# Mutations in an antibody Fv against a bacterial replication protein

The target is a bacterial replication protein, possibly just one domain of it: MTDVDNQKQDGRVRNWSWIVYPDSAPENWRSILDETGEKWIESPLHDKDINETTNEIKKPHWHIIVSFKNKKSYEQALDIAKPLHSPDPI

The starting Fv, numbered sequentially along each chain: VH: QVQLVQSGAEVKKPGASVKLSCKASGYTFTDYYMHWVRQAPGQSLEWLGWIDPEDGDTQYSQKFQDRVTITRDTSARTSYMELSSLRSGDTAVYFCARSDFPGSPSILFYWGKGTLVTVSS VL: DIQMTQSPDSLAVSLGERATINCKSSQSLYLEDTKLNYLAWYQQKPGQPPKVLIYWGSIRASGVPDRFSASGSGTDFTLTISSLQAADVAVYYCHQGRSIPITFGQGTKVEIK

In silico complex, binder last:
Amino acid sequence: MTDVDNQKQDGRVRNWSWIVYPDSAPENWRSILDETGEKWIESPLHDKDINETTNEIKKPHWHIIVSFKNKKSYEQALDIAKPLHSPDPI
Amino acid sequence: QVQLVQSGAEVKKPGASVKLSCKASGYTFTDYYMHWVRQAPGQSLEWLGWIDPEDGDTQYSQKFQDRVTITRDTSARTSYMELSSLRSGDTAVYFCARSDFPGSPSILFYWGKGTLVTVSS
Amino acid sequence: DIQMTQSPDSLAVSLGERATINCKSSQSLYLEDTKLNYLAWYQQKPGQPPKVLIYWGSIRASGVPDRFSASGSGTDFTLTISSLQAADVAVYYCHQGRSIPITFGQGTKVEIK
């Protein structure tokens, strides 16, 4: 998230991002996001990223950005991330 | 169909102010940030700032923040940009523009036709 | 501020030939959290507003012909027109959207040789 994408307003912003893991997300995770009615994008699958500390390949994952029509708090964004079995949003 | 209809050309003297308008249609006005960008004749584009029309929150280029004010009237679905203390270097075409992402102001997909402001003594 | 520098300032290319425009930013436009490059390319014809061609470094906007492509990451970006058409005569701008203020390159004028 950038200064241009996320201007803080009392801890509420329109853009939230998180990671979705294929091995833990429900099969219909994209439909869950679509049903929110919010605009969102996904990265290509990242299955070759390296943990620079351990030199091991990270779990396969997508990066997701949801661009909300209203500014959302961390807790409101978390309500979207939880059904995806995702880590905390940022 | 997204449309941004801008006010007509202005001729001003140095030291005056100008207030330009941009009326939006074809979408929910409060869902998307509105940007203002100018272009002096033969020159590149220069970003002035944006407004979130939902709550009126603004962000300005530091170069202009002492002289620029961006506002909106949600019932008129219109954004305004006012530039004060005009000088000849402010002669430019002034555009309003909108992103395609509600919370992402970084990519400008829809543009008005622009308003020429001429500042001359 | 992130400075955006294009090269060349002007370019003359024969119809049907390749045109290549380079853009360099003074700071990285890649954000690890999103995996996006916050770089866009715009086309502007005389008397018209700019039109987005490419966004996030490489994604072609809807309705843009596939002869337009772009690549690069971080600080170095390239716009390519694979087979120049008469309709492609314009000024092209790169643009960064990572940091306020949003900034544009100085432009590259593309002409038919």

All structures and outcomes here are a computer model's predictions, not laboratory measurements.

Variant 1. Heavy Asp55, which forms a salt bridge with target Lys71, changes to Glu. The variant scores below the starting design, which remains the parent sequence. No reliable pose emerges, but since the charge is unchanged, side-chain length may matter here.

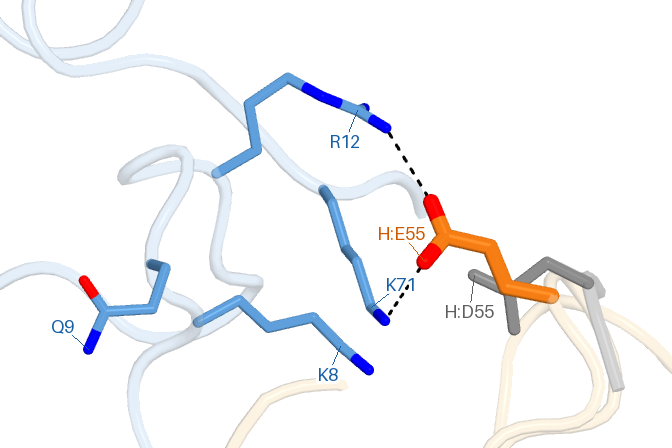
Heavy Asp55 to Glu near target Arg12 and Lys71, with the old side chain gray, the new one orange and target residues blue. Only one of the repeated predictions is pictured each time, with dashes for its possible hydrogen bonds; some don't hold up in repeat predictions, and the text doesn't count them.

Variant 2. Heavy Asp100 to Arg and heavy Gly103 to Leu alter residues making backbone hydrogen bonds to target Lys39 and Ser67, respectively, while light Ile102 to Tyr alters one resting on target Val4. The combination is expected to hurt. Its placement is uncertain; charge reversal and crowding are both possible causes.

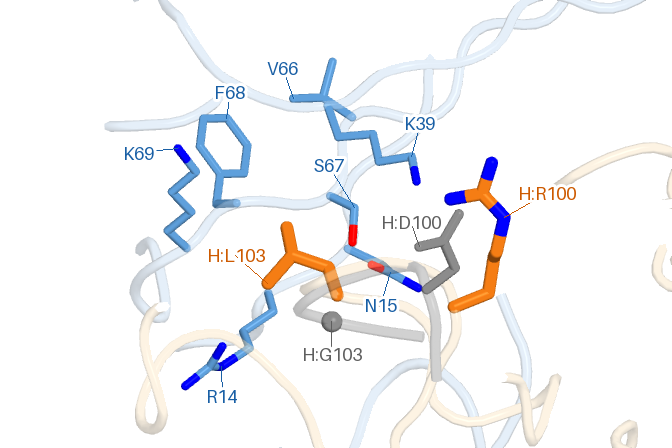
Heavy Gly103 to Leu and Asp100 to Arg, overlaid on the parent pose near target Lys39 and Ser67.

Variant 3. Heavy Pro102 to Ala replaces a residue that lies against target Lys39 and Lys69 and makes a backbone hydrogen bond to Arg14. It ranks lower. The complex is not modelled with confidence, though proline's ring plausibly helps shape CDR-H3.

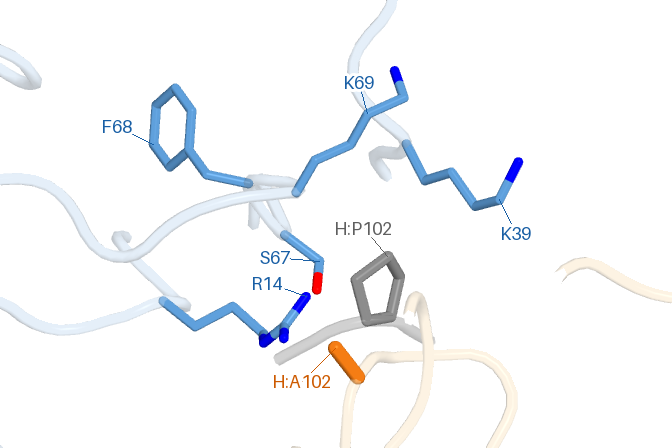
Heavy Pro102 to Ala beside target Arg14, Lys39 and Lys69.

Variant 4. Heavy Asp55 to Leu, heavy Gly103 to Pro and light Gly97 to Tyr come together. The old residues respectively pair with target Lys71, make a backbone hydrogen bond to Ser67, and graze Thr2 and Val4. The set is predicted to be damaging. With no dependable structure, lost charge cannot be separated from backbone strain or bulk.

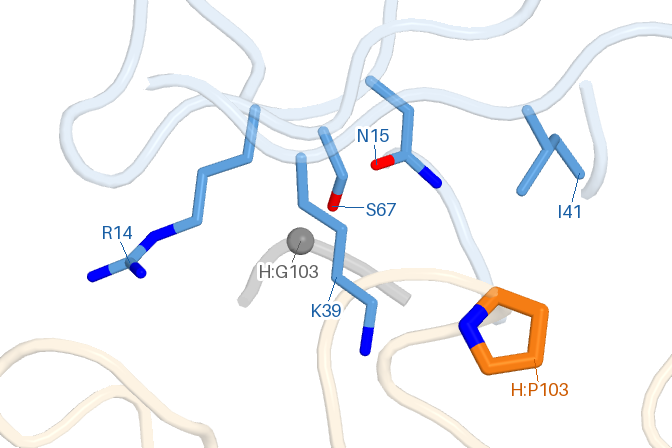
Heavy Gly103 to Pro, overlaid on the parent pose near target Asn15 and Ser67.

Variant 5. Light Ile102, which sits against target Val4, changes to Lys. This is predicted to diminish binding. The new contacts are unclear, but a charge probably suits valine's nonpolar surface poorly.

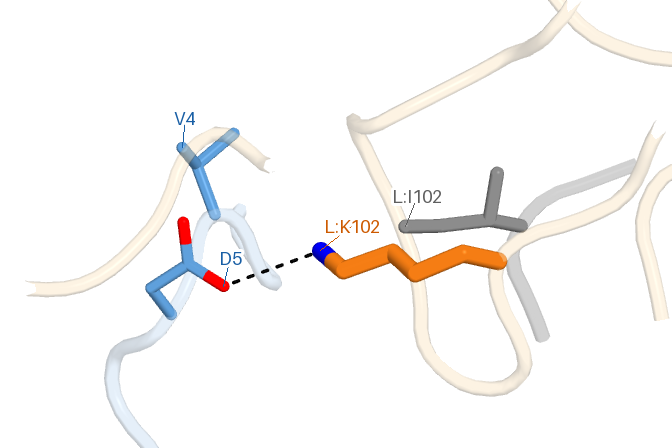
Light Ile102 to Lys near target Val4 and Asp5.

Variant 6. Heavy Asp52 to Glu and heavy Glu54 to Tyr accompany light Ser99 to Trp. Both original acids pair with target Arg14, the first also with Lys71, and the second hydrogen-bonds to Asn70; the serine skims target Val4. The variant ranks lower and has no settled pose. Disturbing the acidic cluster in CDR-H2 is one possible cause.

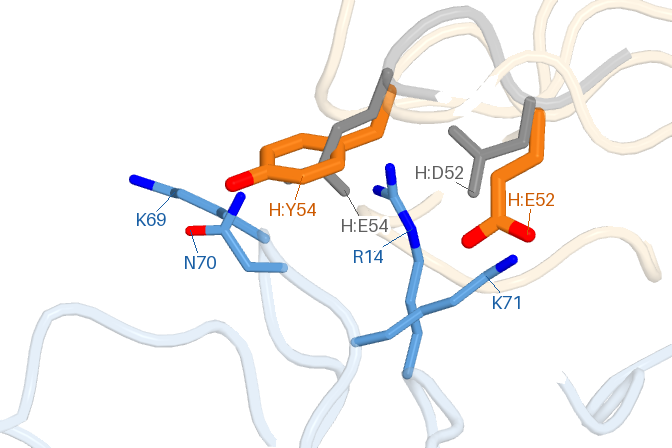
Heavy Glu54 to Tyr and Asp52 to Glu, overlaid on the parent pose near target Arg14, Asn70 and Lys71.

Variant 7. The mutations are heavy Tyr32 to Leu, light Thr34 to Ser and light Arg98 to Phe. On the target, the tyrosine brushes Arg14, the threonine contacts Ile65, and the arginine grazes Thr2 through Val4. Together they score below the parent sequence, and the structure is too uncertain to say why.

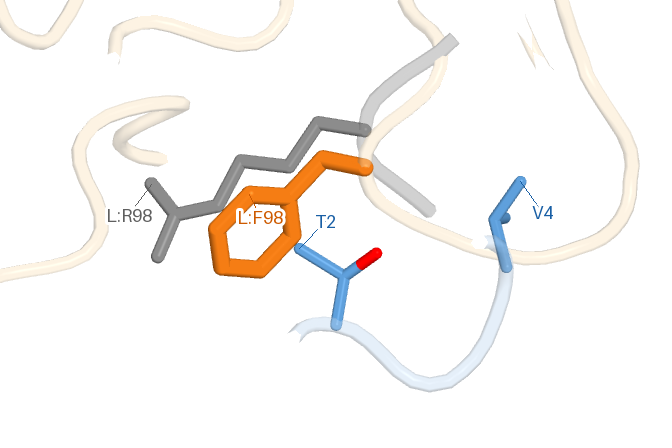
Light Arg98 to Phe near target Thr2 and Val4.

Variant 8. Heavy Phe101 to Leu replaces a ring lying across target Lys39, Ile41 and Ser67. The mutation is expected to hurt. No trustworthy pose results, but leucine may cover this patch less fully.

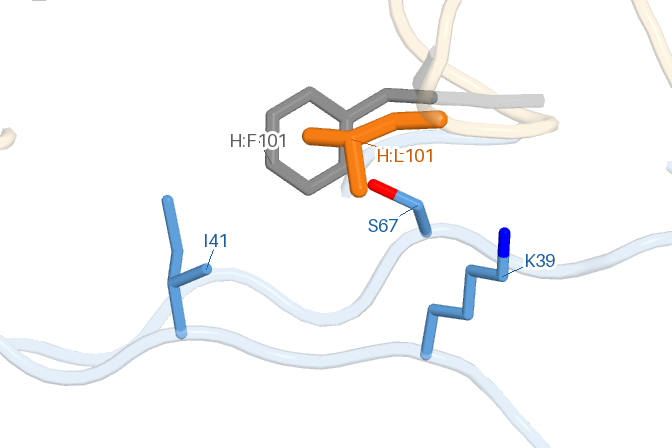
Heavy Phe101 to Leu beside target Lys39, Ile41 and Ser67.

Variant 9. The heavy chain takes Thr30 to Ser, Trp50 to Leu and Phe109 to Asn. The threonine makes a backbone hydrogen bond to target Arg14, the tryptophan touches target Gln7, and the phenylalanine has no consistent target contact. This variant ranks higher and becomes the parent sequence. Heavy Ser30 keeps its bond, and heavy Asn109 still lacks a steady partner. Heavy Leu50 and Gln59 now meet target Val4, Gln59 also bonding to its backbone. Heavy Glu54 gains a bond to the target Lys71 backbone, while heavy Asp100 loses its bond to target Lys39. The smaller leucine may let the target's N-terminus settle closer, but no mutation is tested alone.

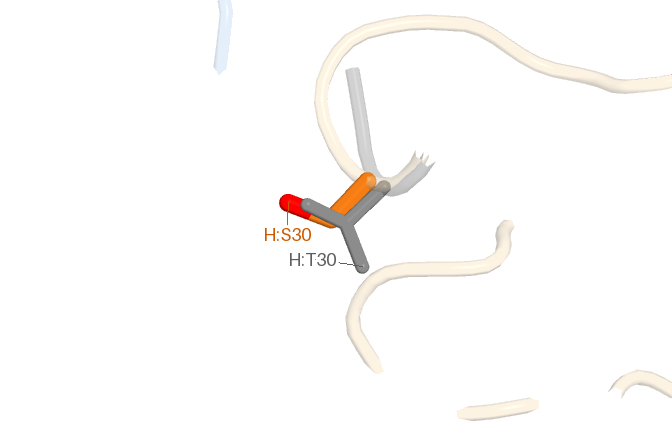
Heavy Thr30 to Ser, with no target residue near enough to draw.

Variant 10. Heavy Pro105 to Leu joins light Thr34 to Arg and light Ile100 to Met. The old residues respectively graze target Asn15, rest on Met1, and contact Asp3 through packing and a backbone hydrogen bond. Predicted binding diminishes sharply. No pose is reliable enough to assign the blame.

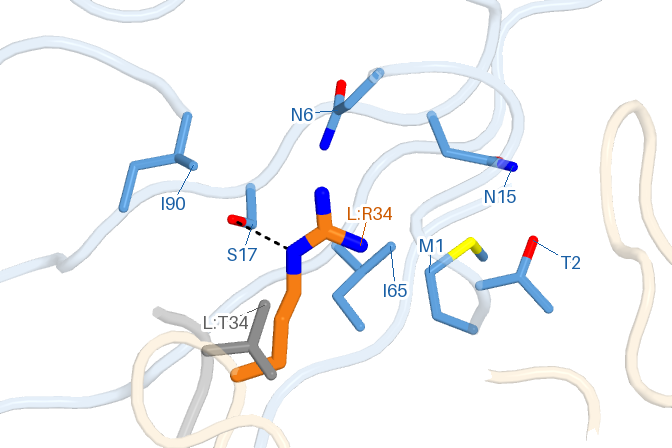
Light Thr34 to Arg near target Met1, Ser17 and Ile65.

Variant 11. Light Thr34, resting on target Met1, changes to Met. It scores far above the parent sequence and is carried forward. The new side chain lies across target Ile41, Glu42, Ser43, His63, Ile64 and Ile65. Its neighbours adjust: light Asp33 gains target His46 and His63, light Lys35 trades target His63 for Pro44, and light Leu31 and Leu36 loosen from target Met1 and Ile65. A long, flexible, nonpolar side chain probably fills space on these strands that threonine cannot.

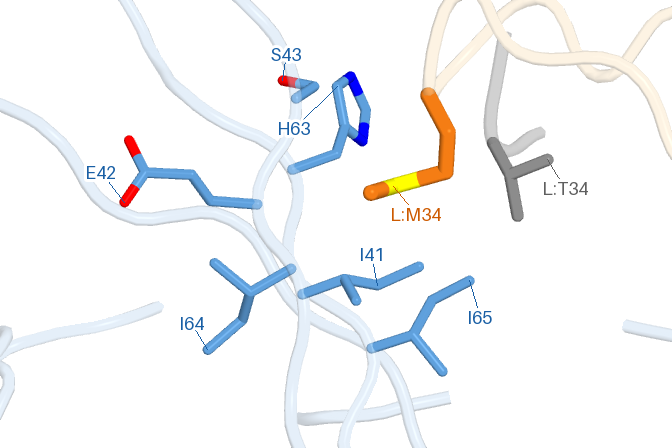
Light Thr34 to Met near target Ile41, His63 and Ile65, with the old binder overlaid on the new pose.

Variant 12. Heavy Asp52 to Asn changes a salt-bridge partner of target Arg14 and Lys71. The mutation is predicted to be severely damaging and leaves the pose uncertain. Asparagine is about the same size, so the negative charge is probably what counts.

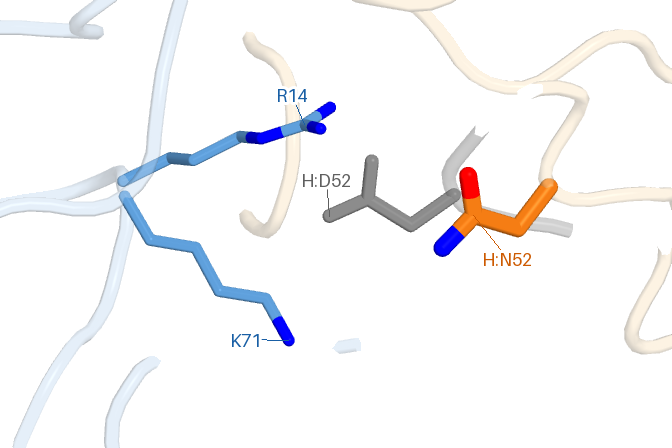
Heavy Asp52 to Asn beside target Arg14 and Lys71.

Variant 13. Light Lys35, which runs along target Pro44 and His46, changes to Asn. The result ranks lower. Asparagine keeps only the proline contact, probably because it is too short to reach the histidine as well.

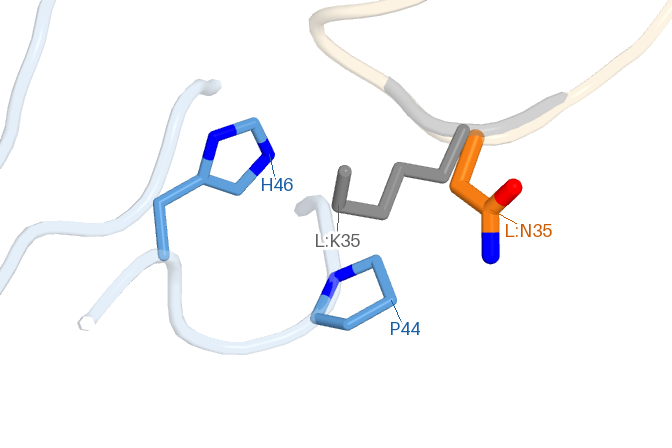
Light Lys35 to Asn near target Pro44 and His46.

Variant 14. Light Lys35 to Arg alters the same contact with target Pro44 and His46. It is predicted to be tolerated, scoring about level, and the parent sequence keeps lysine. Arginine preserves the packing and adds a salt bridge to target Asp49, suggesting that reach matters more here than that charge pair.

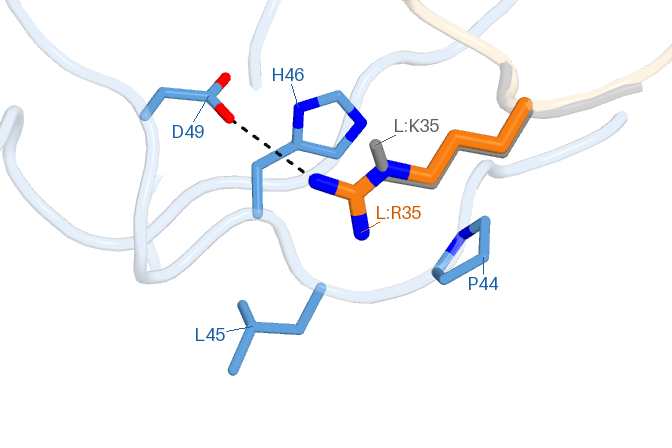
Light Lys35 to Arg near target Pro44, His46 and Asp49.

Variant 15. Light Leu31, in only glancing contact with target Met1 and Ile65, changes to Asp. The mutation is expected to help and enters the parent sequence. Aspartate hydrogen-bonds to the target Met1 backbone, which seems to outweigh heavy Leu50 leaving target Val4 and heavy Glu54 losing its salt bridge to target Arg14.

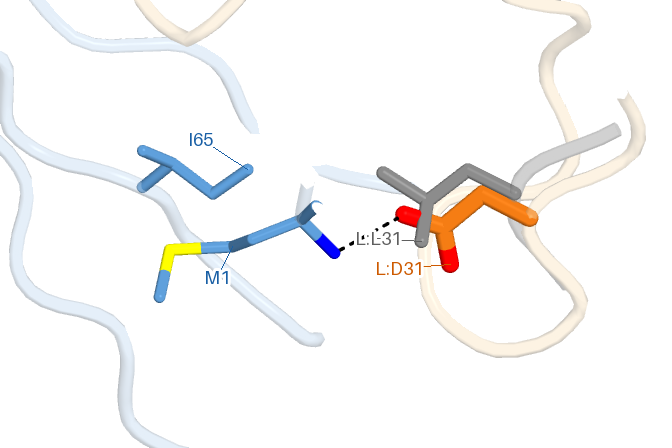
Light Leu31 to Asp near target Met1 and Ile65.

Variant 16. Heavy Asp55 to Thr replaces a residue that both lies against target Lys71 and pairs with its charge. The variant scores below the parent sequence. Threonine hardly reaches the lysine, and packing against target Arg14, Asn70 and Val4 thins. Heavy Glu54 regains target Arg14 and heavy Ser104 bonds to target Asn15, apparently without making up the loss.

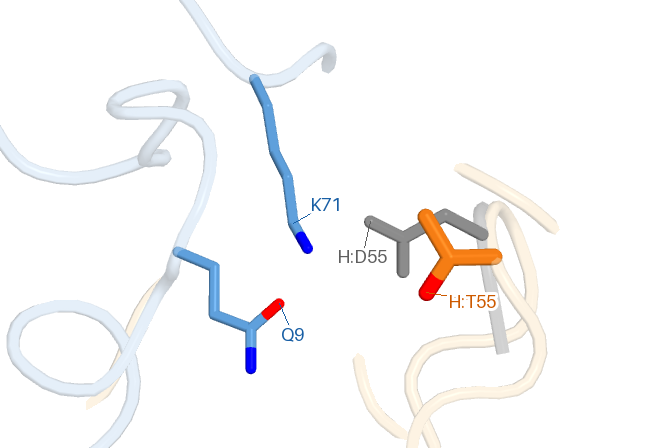
Heavy Asp55 to Thr near target Gln9 and Lys71.

Variant 17. Heavy Ser30 to Thr comes with light Met34 to Ser and light Ile100 to Leu. The old residues respectively bond to target Arg14, cover the strands around Ile41 and Ile65, and hold Asp3 and Val4. The variant ranks far lower. Heavy Thr30 and light Leu100 keep those contacts, but light Ser34 merely brushes target Ser17, His63 and Ile65, and light Asp33 loses target His46 and His63. Losing methionine is the likeliest cause, though it is not isolated here.

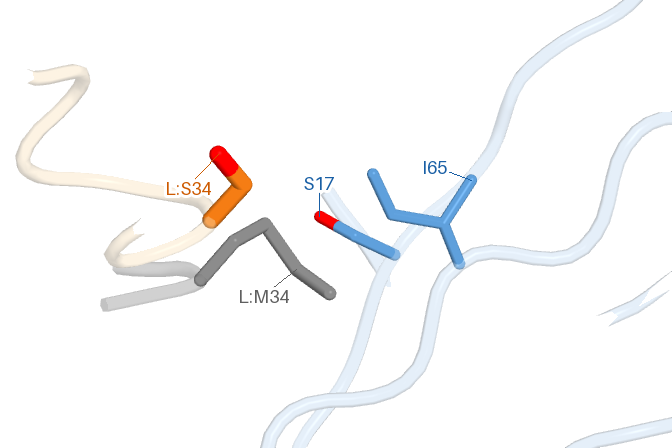
Light Met34 to Ser near target Ser17 and Ile65, with the old binder overlaid on the new pose.

Variant 18. The heavy chain takes Asp31 to Tyr, Tyr33 to Arg and Pro102 to Lys. On the target, the aspartate engages Arg14 and Lys69, the tyrosine Asp5 and Arg14, and the proline Lys39 through Ile41. The set is predicted to diminish binding. The pose changes: heavy Tyr31 skims target Glu27 and Arg30, while the other new residues find no lasting partner. Added positive charge may be repelled by the original site's basic residues.

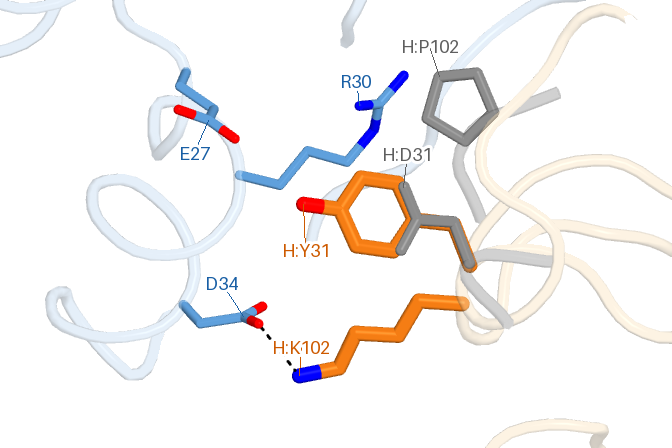
Heavy Pro102 to Lys and Asp31 to Tyr with target Glu27, Arg30 and Asp34, the old binder overlaid on the new pose.

The best design is variant 15, which ranks far above the start and has a confidently predicted interface. It carries heavy Ser30, Leu50 and Asn109, with light Asp31 and Met34: VH: QVQLVQSGAEVKKPGASVKLSCKASGYTFSDYYMHWVRQAPGQSLEWLGLIDPEDGDTQYSQKFQDRVTITRDTSARTSYMELSSLRSGDTAVYFCARSDFPGSPSILNYWGKGTLVTVSS VL: DIQMTQSPDSLAVSLGERATINCKSSQSLYDEDMKLNYLAWYQQKPGQPPKVLIYWGSIRASGVPDRFSASGSGTDFTLTISSLQAADVAVYYCHQGRSIPITFGQGTKVEIK

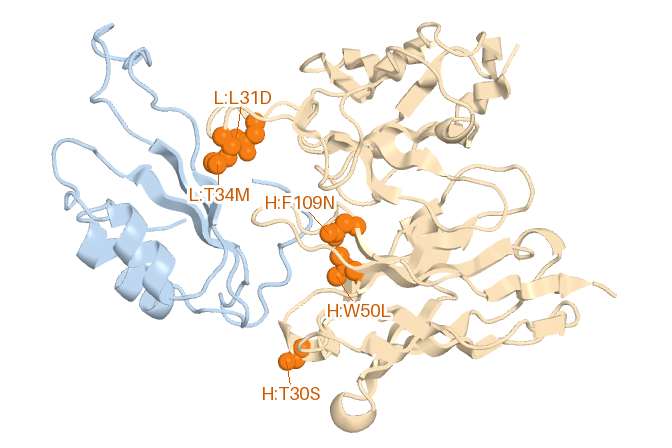
The final complex, with the target pale blue, the binder pale orange and side chains that differ from the start as orange spheres.

The predictions favor an acidic CDR-H2 facing target Arg14 and Lys71. Aspartate is preferred at heavy 52 and 55, where Asn at the former and even Glu at the latter rank lower. In CDR-H3, they favor keeping heavy Pro102 against target Lys39 through Ile41. Heavy Phe101 also outranks leucine in the starting design, although it is not among the final contacts.

On the light chain, the largest predicted gain comes from Met34, a long nonpolar side chain over the target strands bearing Ile41 and Ile65. The predictions also favor Asp at light 31 for the target's N-terminal backbone, a long Lys or Arg at light 35 along target Pro44 and His46, and Ile over Lys at light 102. Heavy Ser30, Leu50 and Asn109 are supported only as a group. The clearest things to avoid are neutralizing heavy 52 or 55 and shortening light 34 or 35. Adding positive charge to CDR-H3 or replacing heavy Gly103 also looks unfavorable, though that evidence comes only from combined mutations.